Biochemist: Which surface of the Meloidogyne enterolobii glucuronosyltransferase does this 64-residue minibinder cover?

Target: MIEHFSVDPNTKFFISHCGQNSLTEAIYAGVPLICIPNMVDQFLNASLVEHLGIGIYVSLVWRDNENKAHRNPNFEVEFINAVAEMFKEGNRYQQAITELRDKILSNYNNGFTAKNVFLQTIKSVVGV

Starting binder: MKRIIRVYADSPDSEPVYTVELDDDDDEAKARALSRLIKKFSDYDRTFIVDDDGNLVVILILPF

This is the structural model for those sequences.
């Protein structure tokens, strides 16, 4: 079942709004992300990606307490810089996501569902 | 050095839906092209970006 997440080994990065499915897929594929969130759960996932060091959070919009969208005037510069970083050989985001994927795969020896292993591994990297 | 980038919607096994020539040394041009592709193909589940050597280099995952 892990093989459902296989991606071409030459893939450098994903660009995504970073919904839960995209984040899960990228981690199992060992492919770092540029996250451009637009919705509440996507903002949380983008912050997690940044905290784990497995990708770059690039803000296009942020939402105030009334859920009104405000465009980031620096988006274009931040996006250009993020793309340049992702194309660099041996970048730290690639290293970090490879390590996270390896930890998740090694934990499958405990016989739990893919979702359970995934969540517990993430919690141990973030919280512990 | 100019390179031809092929863009595929939904599956990289189909015909490309878009082709663009980019200067490989121009990071700003590459980023601007990716930004336009995000807008142009936002209705597709996946968009695959393939370089001149046939390598799948970037995947846009855009359904929300």
């Amino acid at each position: 079942m892990i093989e459902h997440f296989s991606v071409d080994p030459n893939t450098k990065f994903f660009i995504s709004h970073c919904g839960q499915n995209s984040l899960t897929e990228a981690i199992y594929a060992g492919v770092p992300l540029i996250c451009i969130p637009n919705m509440v759960d996507q903002f949380l996932n983008a912050s997690l990606v940044e905290h784990l060091g497995i990708g770059i959070y690039v803000s296009l919009v942020w939402r105030d307490n009334e859920n009104k969208a405000h465009r980031n005037p620096n988006f274009e510069v931040e996006f250009i810089n993020a793309v340049a970083e992702m194309f660099k050989e041996g970048n730290r985001y690639q290293q970090a996501i490879t390590e996270l994927r390896d930890k998740i795969l090694s934990n499958y020896n405990n016989g739990f569902t893919a979702k359970n292993v995934f969540l517990q591994t993430i919690k141990s990297v973030v919280g512990v | 050095m100019k390179r031809i980038i092929r863009v595929y919607a939904d599956s990289p096994d189909s015909e490309p839906v878009y082709t663009v020539e980019l200067d490989d040394d121009d990071d700003e041009a590459k980023a601007r092209a990716l930004s336009r592709l995000i807008k142009k193909f936002s209705d597709y589940d996946r968009t695959f970006i393939v370089d001149d050597d046939g390598n799948l280099v970037v995947i846009l995952i855009l359904p929300f």

Structural biologist: Mainly a strand and a neighbouring helix. The binder's fourth strand pairs with the target strand running from F13 to S16, while its first helix lies against target F79, I80, V83 and A84. All the structures and binding outcomes we discuss are computed, not measured.

Biochemist: What happens with K30H/I61V in the binder?

Structural biologist: Predicted affinity falls. Helix residue K30 only grazes target F87, whereas strand residue I61 rests on target F14 and makes backbone hydrogen bonds to I15 and S16. The variant cannot be placed reliably, and neither substitution can be singled out. The starting sequence remains our working design.

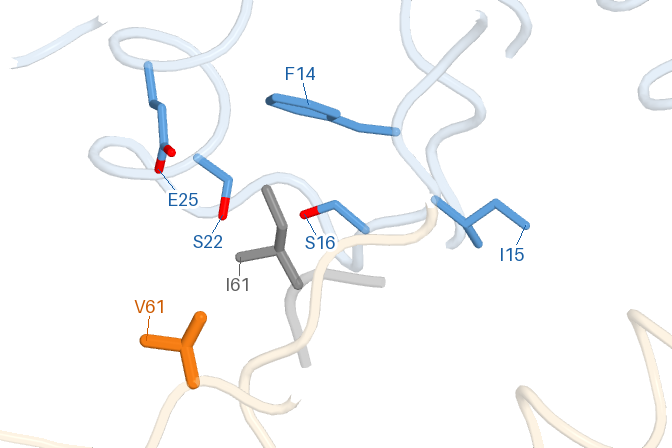
I61V laid onto the earlier pose near target F14, I15 and S16, with the old side chain gray, the new one orange and target residues blue. Throughout, dashed lines are the polar contacts of just the one model drawn; only those that persist from model to model count as bonds in the text.

Biochemist: And A31L/V57Y?

Structural biologist: It comes out far behind in the prediction. Binder A31 nestles against target F79, I80 and V83, and binder V57 pairs its backbone with target K12. Larger side chains may crowd these sites, but there is no dependable pose to confirm that.

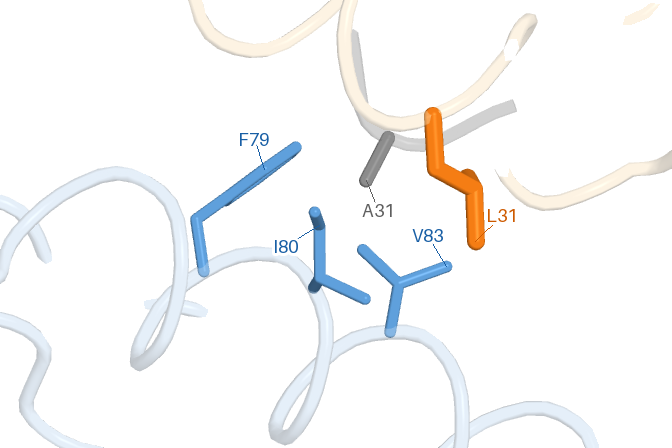
A31L beside target F79, I80 and V83.

Biochemist: What does I59R do?

Structural biologist: It is predicted to bind far worse. Binder I59 sits mid-strand, touching target T11 and F14 and pairing with the backbone of F13 and I15. The new placement is uncertain, but a charged arginine probably suits the F14 ring less than isoleucine does.

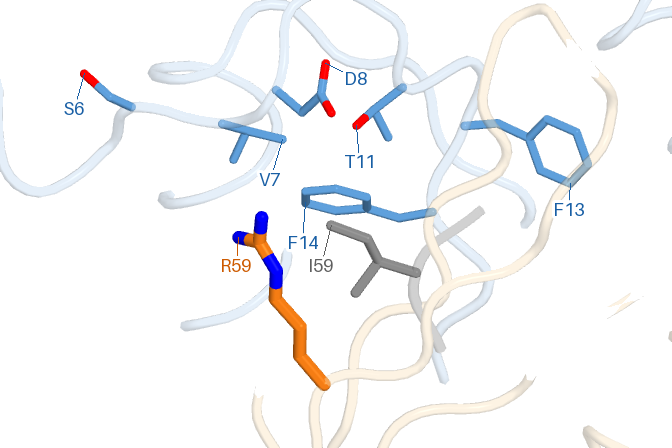
I59R laid onto the earlier pose near target T11, F13 and F14.

Biochemist: How about L60M, next along the strand?

Structural biologist: Predicted affinity is about unchanged, so leucine stays. Binder L60 leans on target I15. Methionine reaches target F14, S16 and S22 and pairs with the I15 backbone, but binder I61 loses its hydrogen bond to target S16. Gains and losses may cancel.

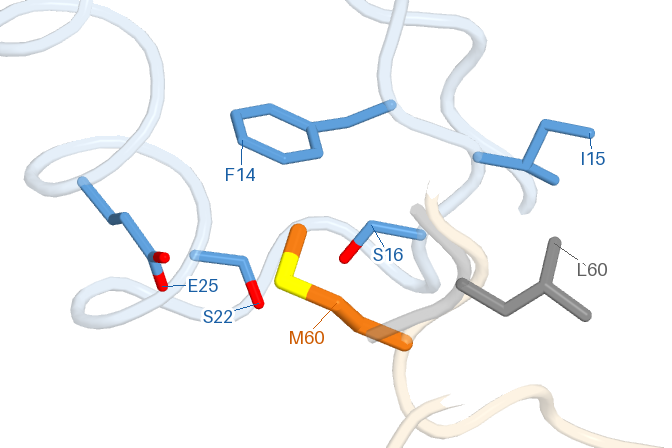
L60M with target F14, I15, S16 and S22.

Biochemist: And V57T?

Structural biologist: Predicted affinity falls sharply, and no reliable pose emerges. Binder V57 bonds to target K12 through its backbone, which the similarly shaped but more polar threonine could also do. The contacts don't explain this loss.

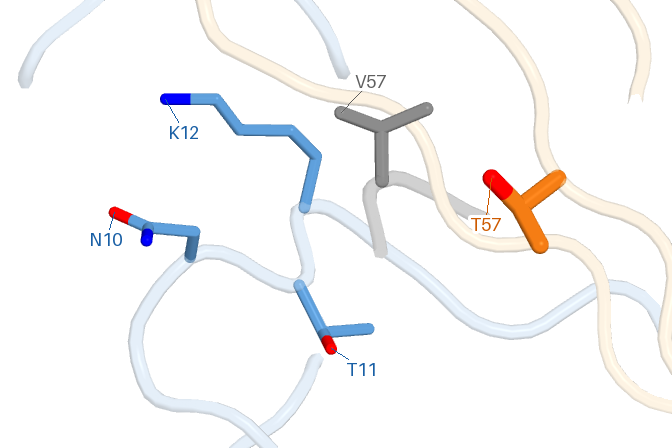
V57T laid onto the earlier pose near target N10, T11 and K12.

Biochemist: What about N55Y/L56T, in the loop before that strand?

Structural biologist: That variant is predicted to bind much worse. Binder N55 hydrogen-bonds to target N10, while binder L56 touches target D8 and makes backbone bonds to D8 and T11. The pair may disturb the approach to the strand, though its structure is too uncertain to tell.

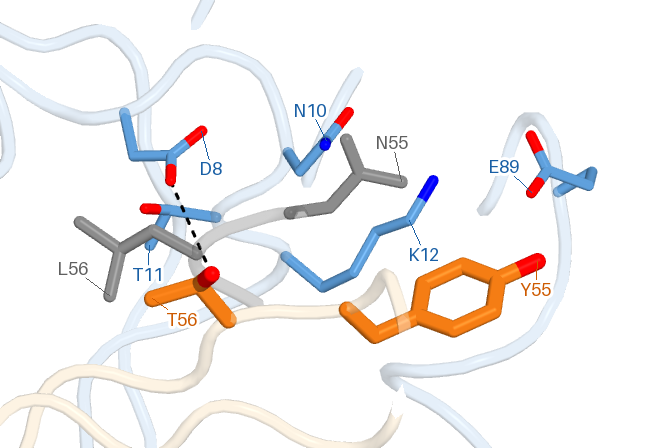
N55Y/L56T near target D8, N10 and T11.

Biochemist: How does I61W fare?

Structural biologist: The prediction puts it far behind. Tryptophan may be too bulky for the place binder I61 occupies against target F14, straining the backbone bonds to I15 and S16. Without a trustworthy pose, that remains an inference.

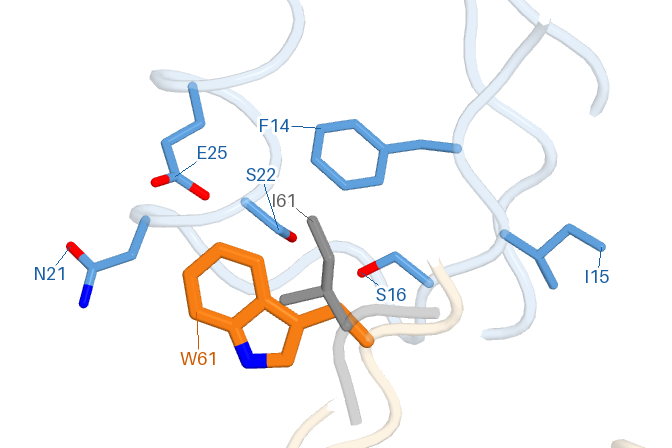
I61W beside target F14, I15, S16 and S22.

Biochemist: And V57A/I61L?

Structural biologist: Predicted affinity falls steeply. Both ends of the binder strand change, one paired with target K12 and the other with I15. Alanine and leucine favor strands less than the beta-branched residues they replace, but the pose is unresolved and this variant cannot separate their effects.

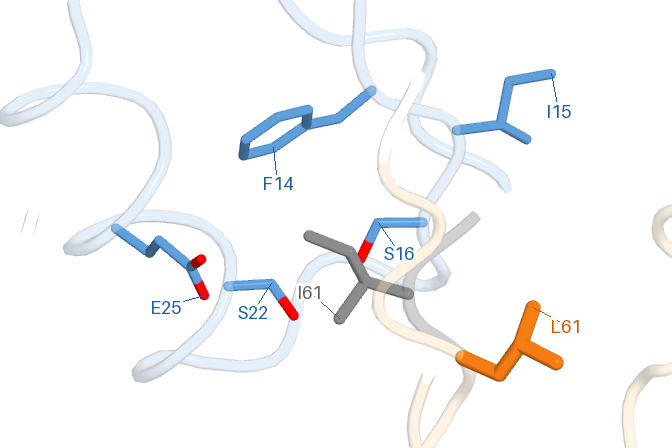
I61L laid onto the earlier pose near target F14, I15 and S16.

Biochemist: What does L56V do?

Structural biologist: It comes out far ahead in the prediction and becomes the working design. Valine keeps leucine's contacts with target D8 and T11, and binder V58 now reaches target F87. Valine's preference for an extended backbone may settle the entry to the strand, although the contacts alone hardly account for so large a gain.

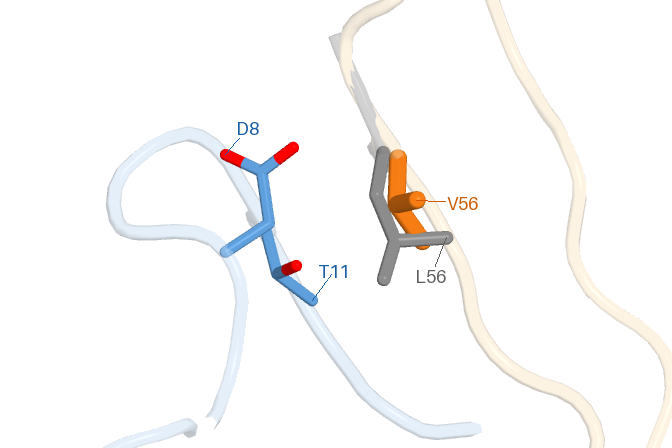
L56V with target D8 and T11.

Biochemist: On that background, what about I5F/F64Q?

Structural biologist: Predicted affinity rises, and both substitutions join the working design. Binder position 5, in the first strand, has no persistent target contact before or after. At the binder's tail, F64 touches target H17; glutamine keeps that contact, adds target M39 and hydrogen-bonds to Q42. Its amide plausibly suits this partly polar patch, but neither substitution is isolated.

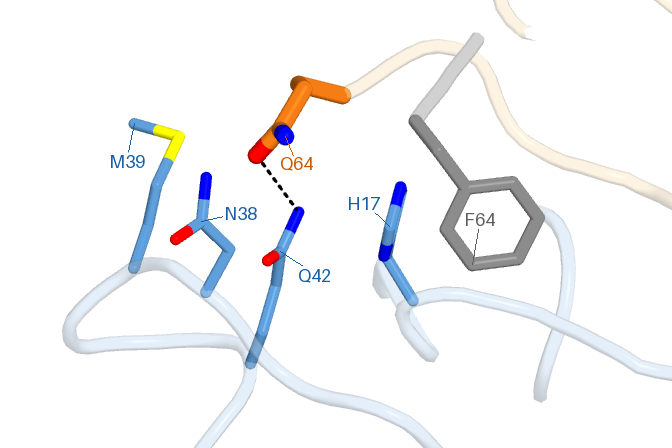
F64Q near target H17, M39 and Q42, with the old binder laid onto the new pose.

Biochemist: And N55K/V56N?

Structural biologist: It is predicted to bind worse than the working design. The binder loop gives up the bond from N55 to target N10 and those from V56 to target D8 and T11, and the new residues only brush the surface. Binder G54 and V57 gain backbone bonds to target N10, apparently without making up the difference.

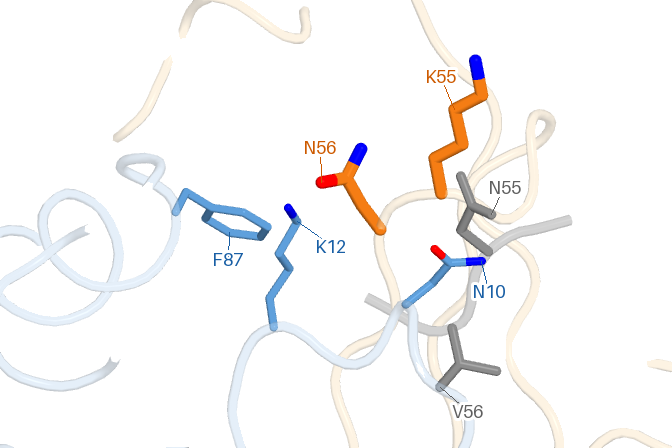
N55K/V56N near target N10, K12 and F87, with the old binder laid onto the new pose.

Biochemist: How about S35A/N55D?

Structural biologist: It comes out about level in the prediction and isn't kept. In the binder helix, alanine meets target F79 just as serine does. Aspartate preserves the hydrogen bond to target N10, though it brings a negative charge near target D8.

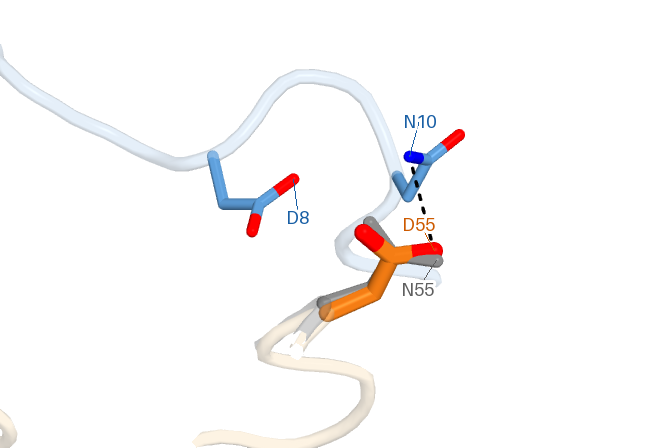
N55D beside target D8 and N10.

Biochemist: What happens with V57P/I59R?

Structural biologist: Predicted affinity falls a long way, with no credible placement. Binder V57 and I59 normally pair with the target backbone at K12, F13 and I15. Proline lacks an amide hydrogen and tends to break strands, while arginine puts charge near target F14, so either could contribute.

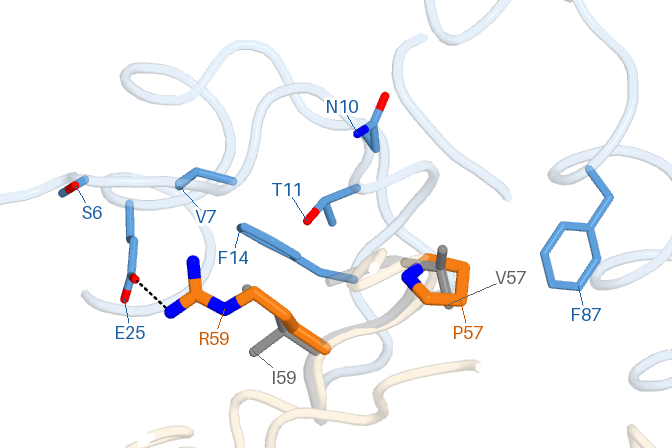
V57P/I59R near target N10, T11, F14 and E25.

Biochemist: And I38F, in the helix?

Structural biologist: That comes out behind in the prediction. Isoleucine sits against target I15 and F79, whereas phenylalanine meets H17 and I36. Binder E28 loses target I80, and binder A31 loses target F79. Binder K39 gains a salt bridge to target E76 but approaches the like-charged R71. The ring seems to shift the helix.

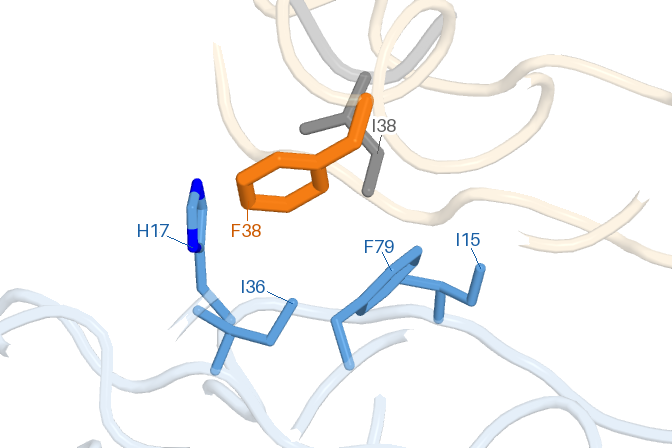
I38F with target I15, H17, I36 and F79.

Biochemist: What does I59R alone do in this working design?

Structural biologist: It is predicted to bind far worse here too. Arginine retains the backbone pairing and the contact with target F14, and forms a salt bridge with target E25, but leaves T11. Binder L62 also gains contact with target S16. These additions presumably cannot replace isoleucine's compact hydrophobic fit.

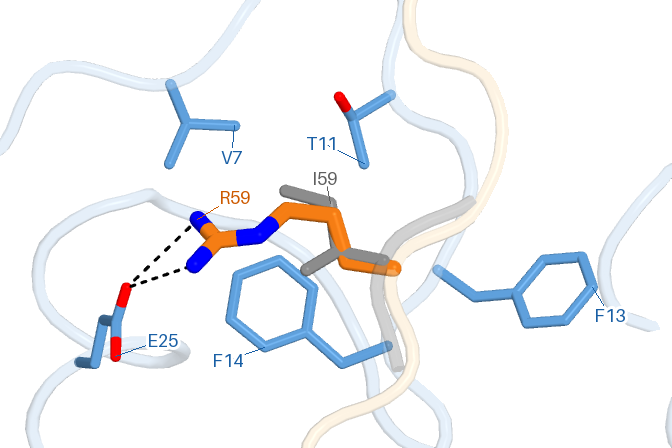
I59R with target T11, F13, F14 and E25.

Biochemist: And I61L alone?

Structural biologist: Predicted affinity barely moves, and isoleucine stays. Both residues lie against target F14 and S22, with backbone bonds to I15 and S16. This suggests V57A was the costly half of V57A/I61L, although the background differs.

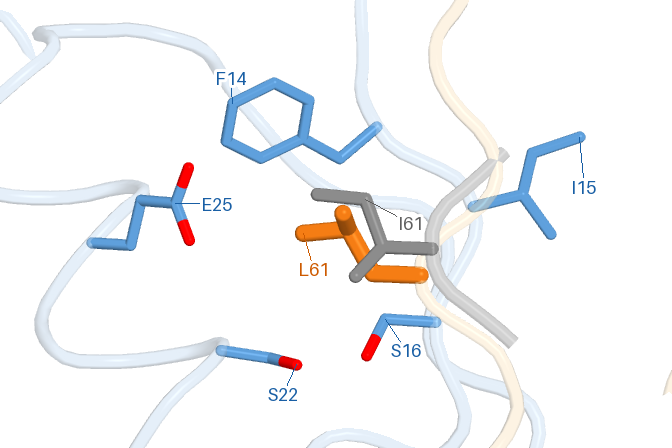
I61L beside target F14, I15, S16 and S22.

Biochemist: How does L34T fare?

Structural biologist: It comes out far behind in the prediction. From the binder helix, leucine bridges target F13 and I15 on the strand and F79 and V83 on the helix. Threonine reaches only V83, and binder D27 and A31 lose target A84 and F79, respectively. Binder L62 trades its bond to target H17 for contact with S16. A short polar residue probably leaves the hydrophobic pocket underfilled.

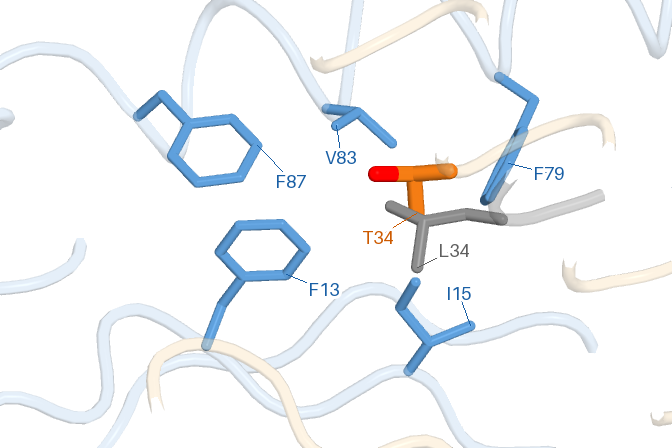
L34T among target F13, I15, F79 and V83.

Biochemist: What about Q64K?

Structural biologist: Predicted affinity falls. Glutamine's contacts with target H17 and M39 and its hydrogen bond to Q42 disappear, and lysine finds no lasting partner. That supports a role for glutamine at the tail, without settling whether I5F contributes.

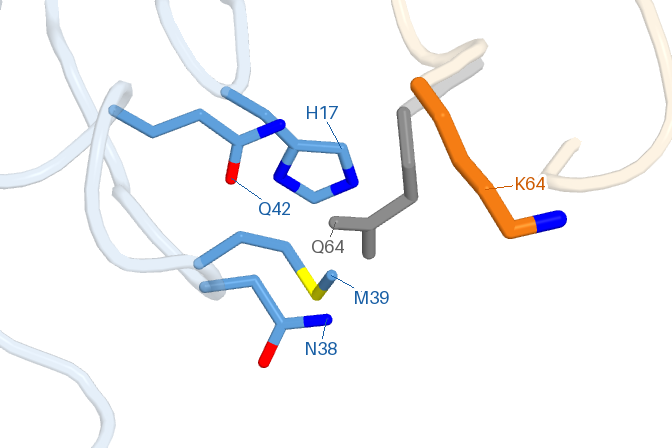
Q64K near target H17, M39 and Q42.

Biochemist: And A31W?

Structural biologist: It is predicted to bind much worse. Tryptophan keeps target I80 and V83 and adds A84 and F87, but loses F79. Its helix neighbours D27, E28 and K30 lose their target contacts, and binder K39 nears target R71, another positive charge. Although binder L62 gains contact with the target strand, the bulky ring probably wedges the helices apart.

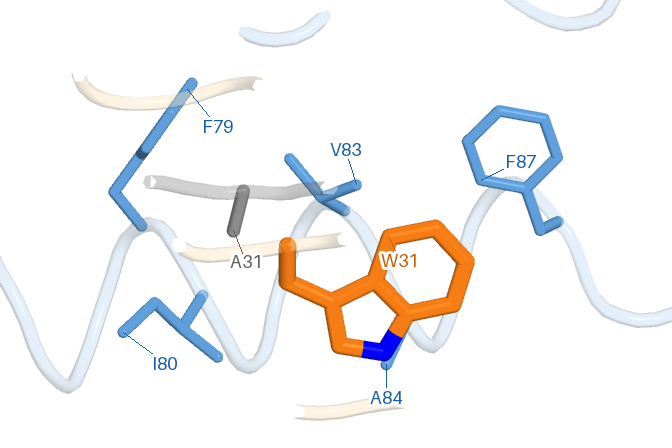
A31W with target F79, I80, V83, A84 and F87.

Biochemist: Which design is best overall?

Structural biologist: The one carrying I5F/L56V/F64Q. It is predicted to bind far better than the start, with a confidently modelled interface.

Its sequence: MKRIFRVYADSPDSEPVYTVELDDDDDEAKARALSRLIKKFSDYDRTFIVDDDGNVVVILILPQ

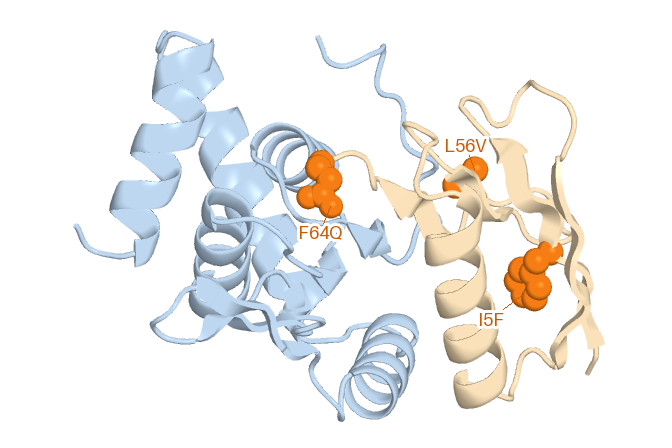
The whole final complex, with the target pale blue, the binder pale orange and the I5F/L56V/F64Q side chains as orange spheres.

Biochemist: So what does this target want from a binder?

Structural biologist: The predictions favor a hydrophobic strand paired with the target backbone from K12 to S16. On the binder, that means valine at 56 leading into it, valine at 57, isoleucine at 59, leucine or methionine at 60, and isoleucine or leucine at 61. On the binder helix, they favor a small alanine at 31, leucine at 34 to fill the pocket between target strand and helix, and isoleucine at 38. Polar partners suit the edges, with binder N55 facing target N10 and binder Q64 facing target Q42.

They disfavor large rings at binder positions 31, 38 and 61, threonine at 34 or 57, lysine at 64, and arginine at 59, even when it offers a salt bridge.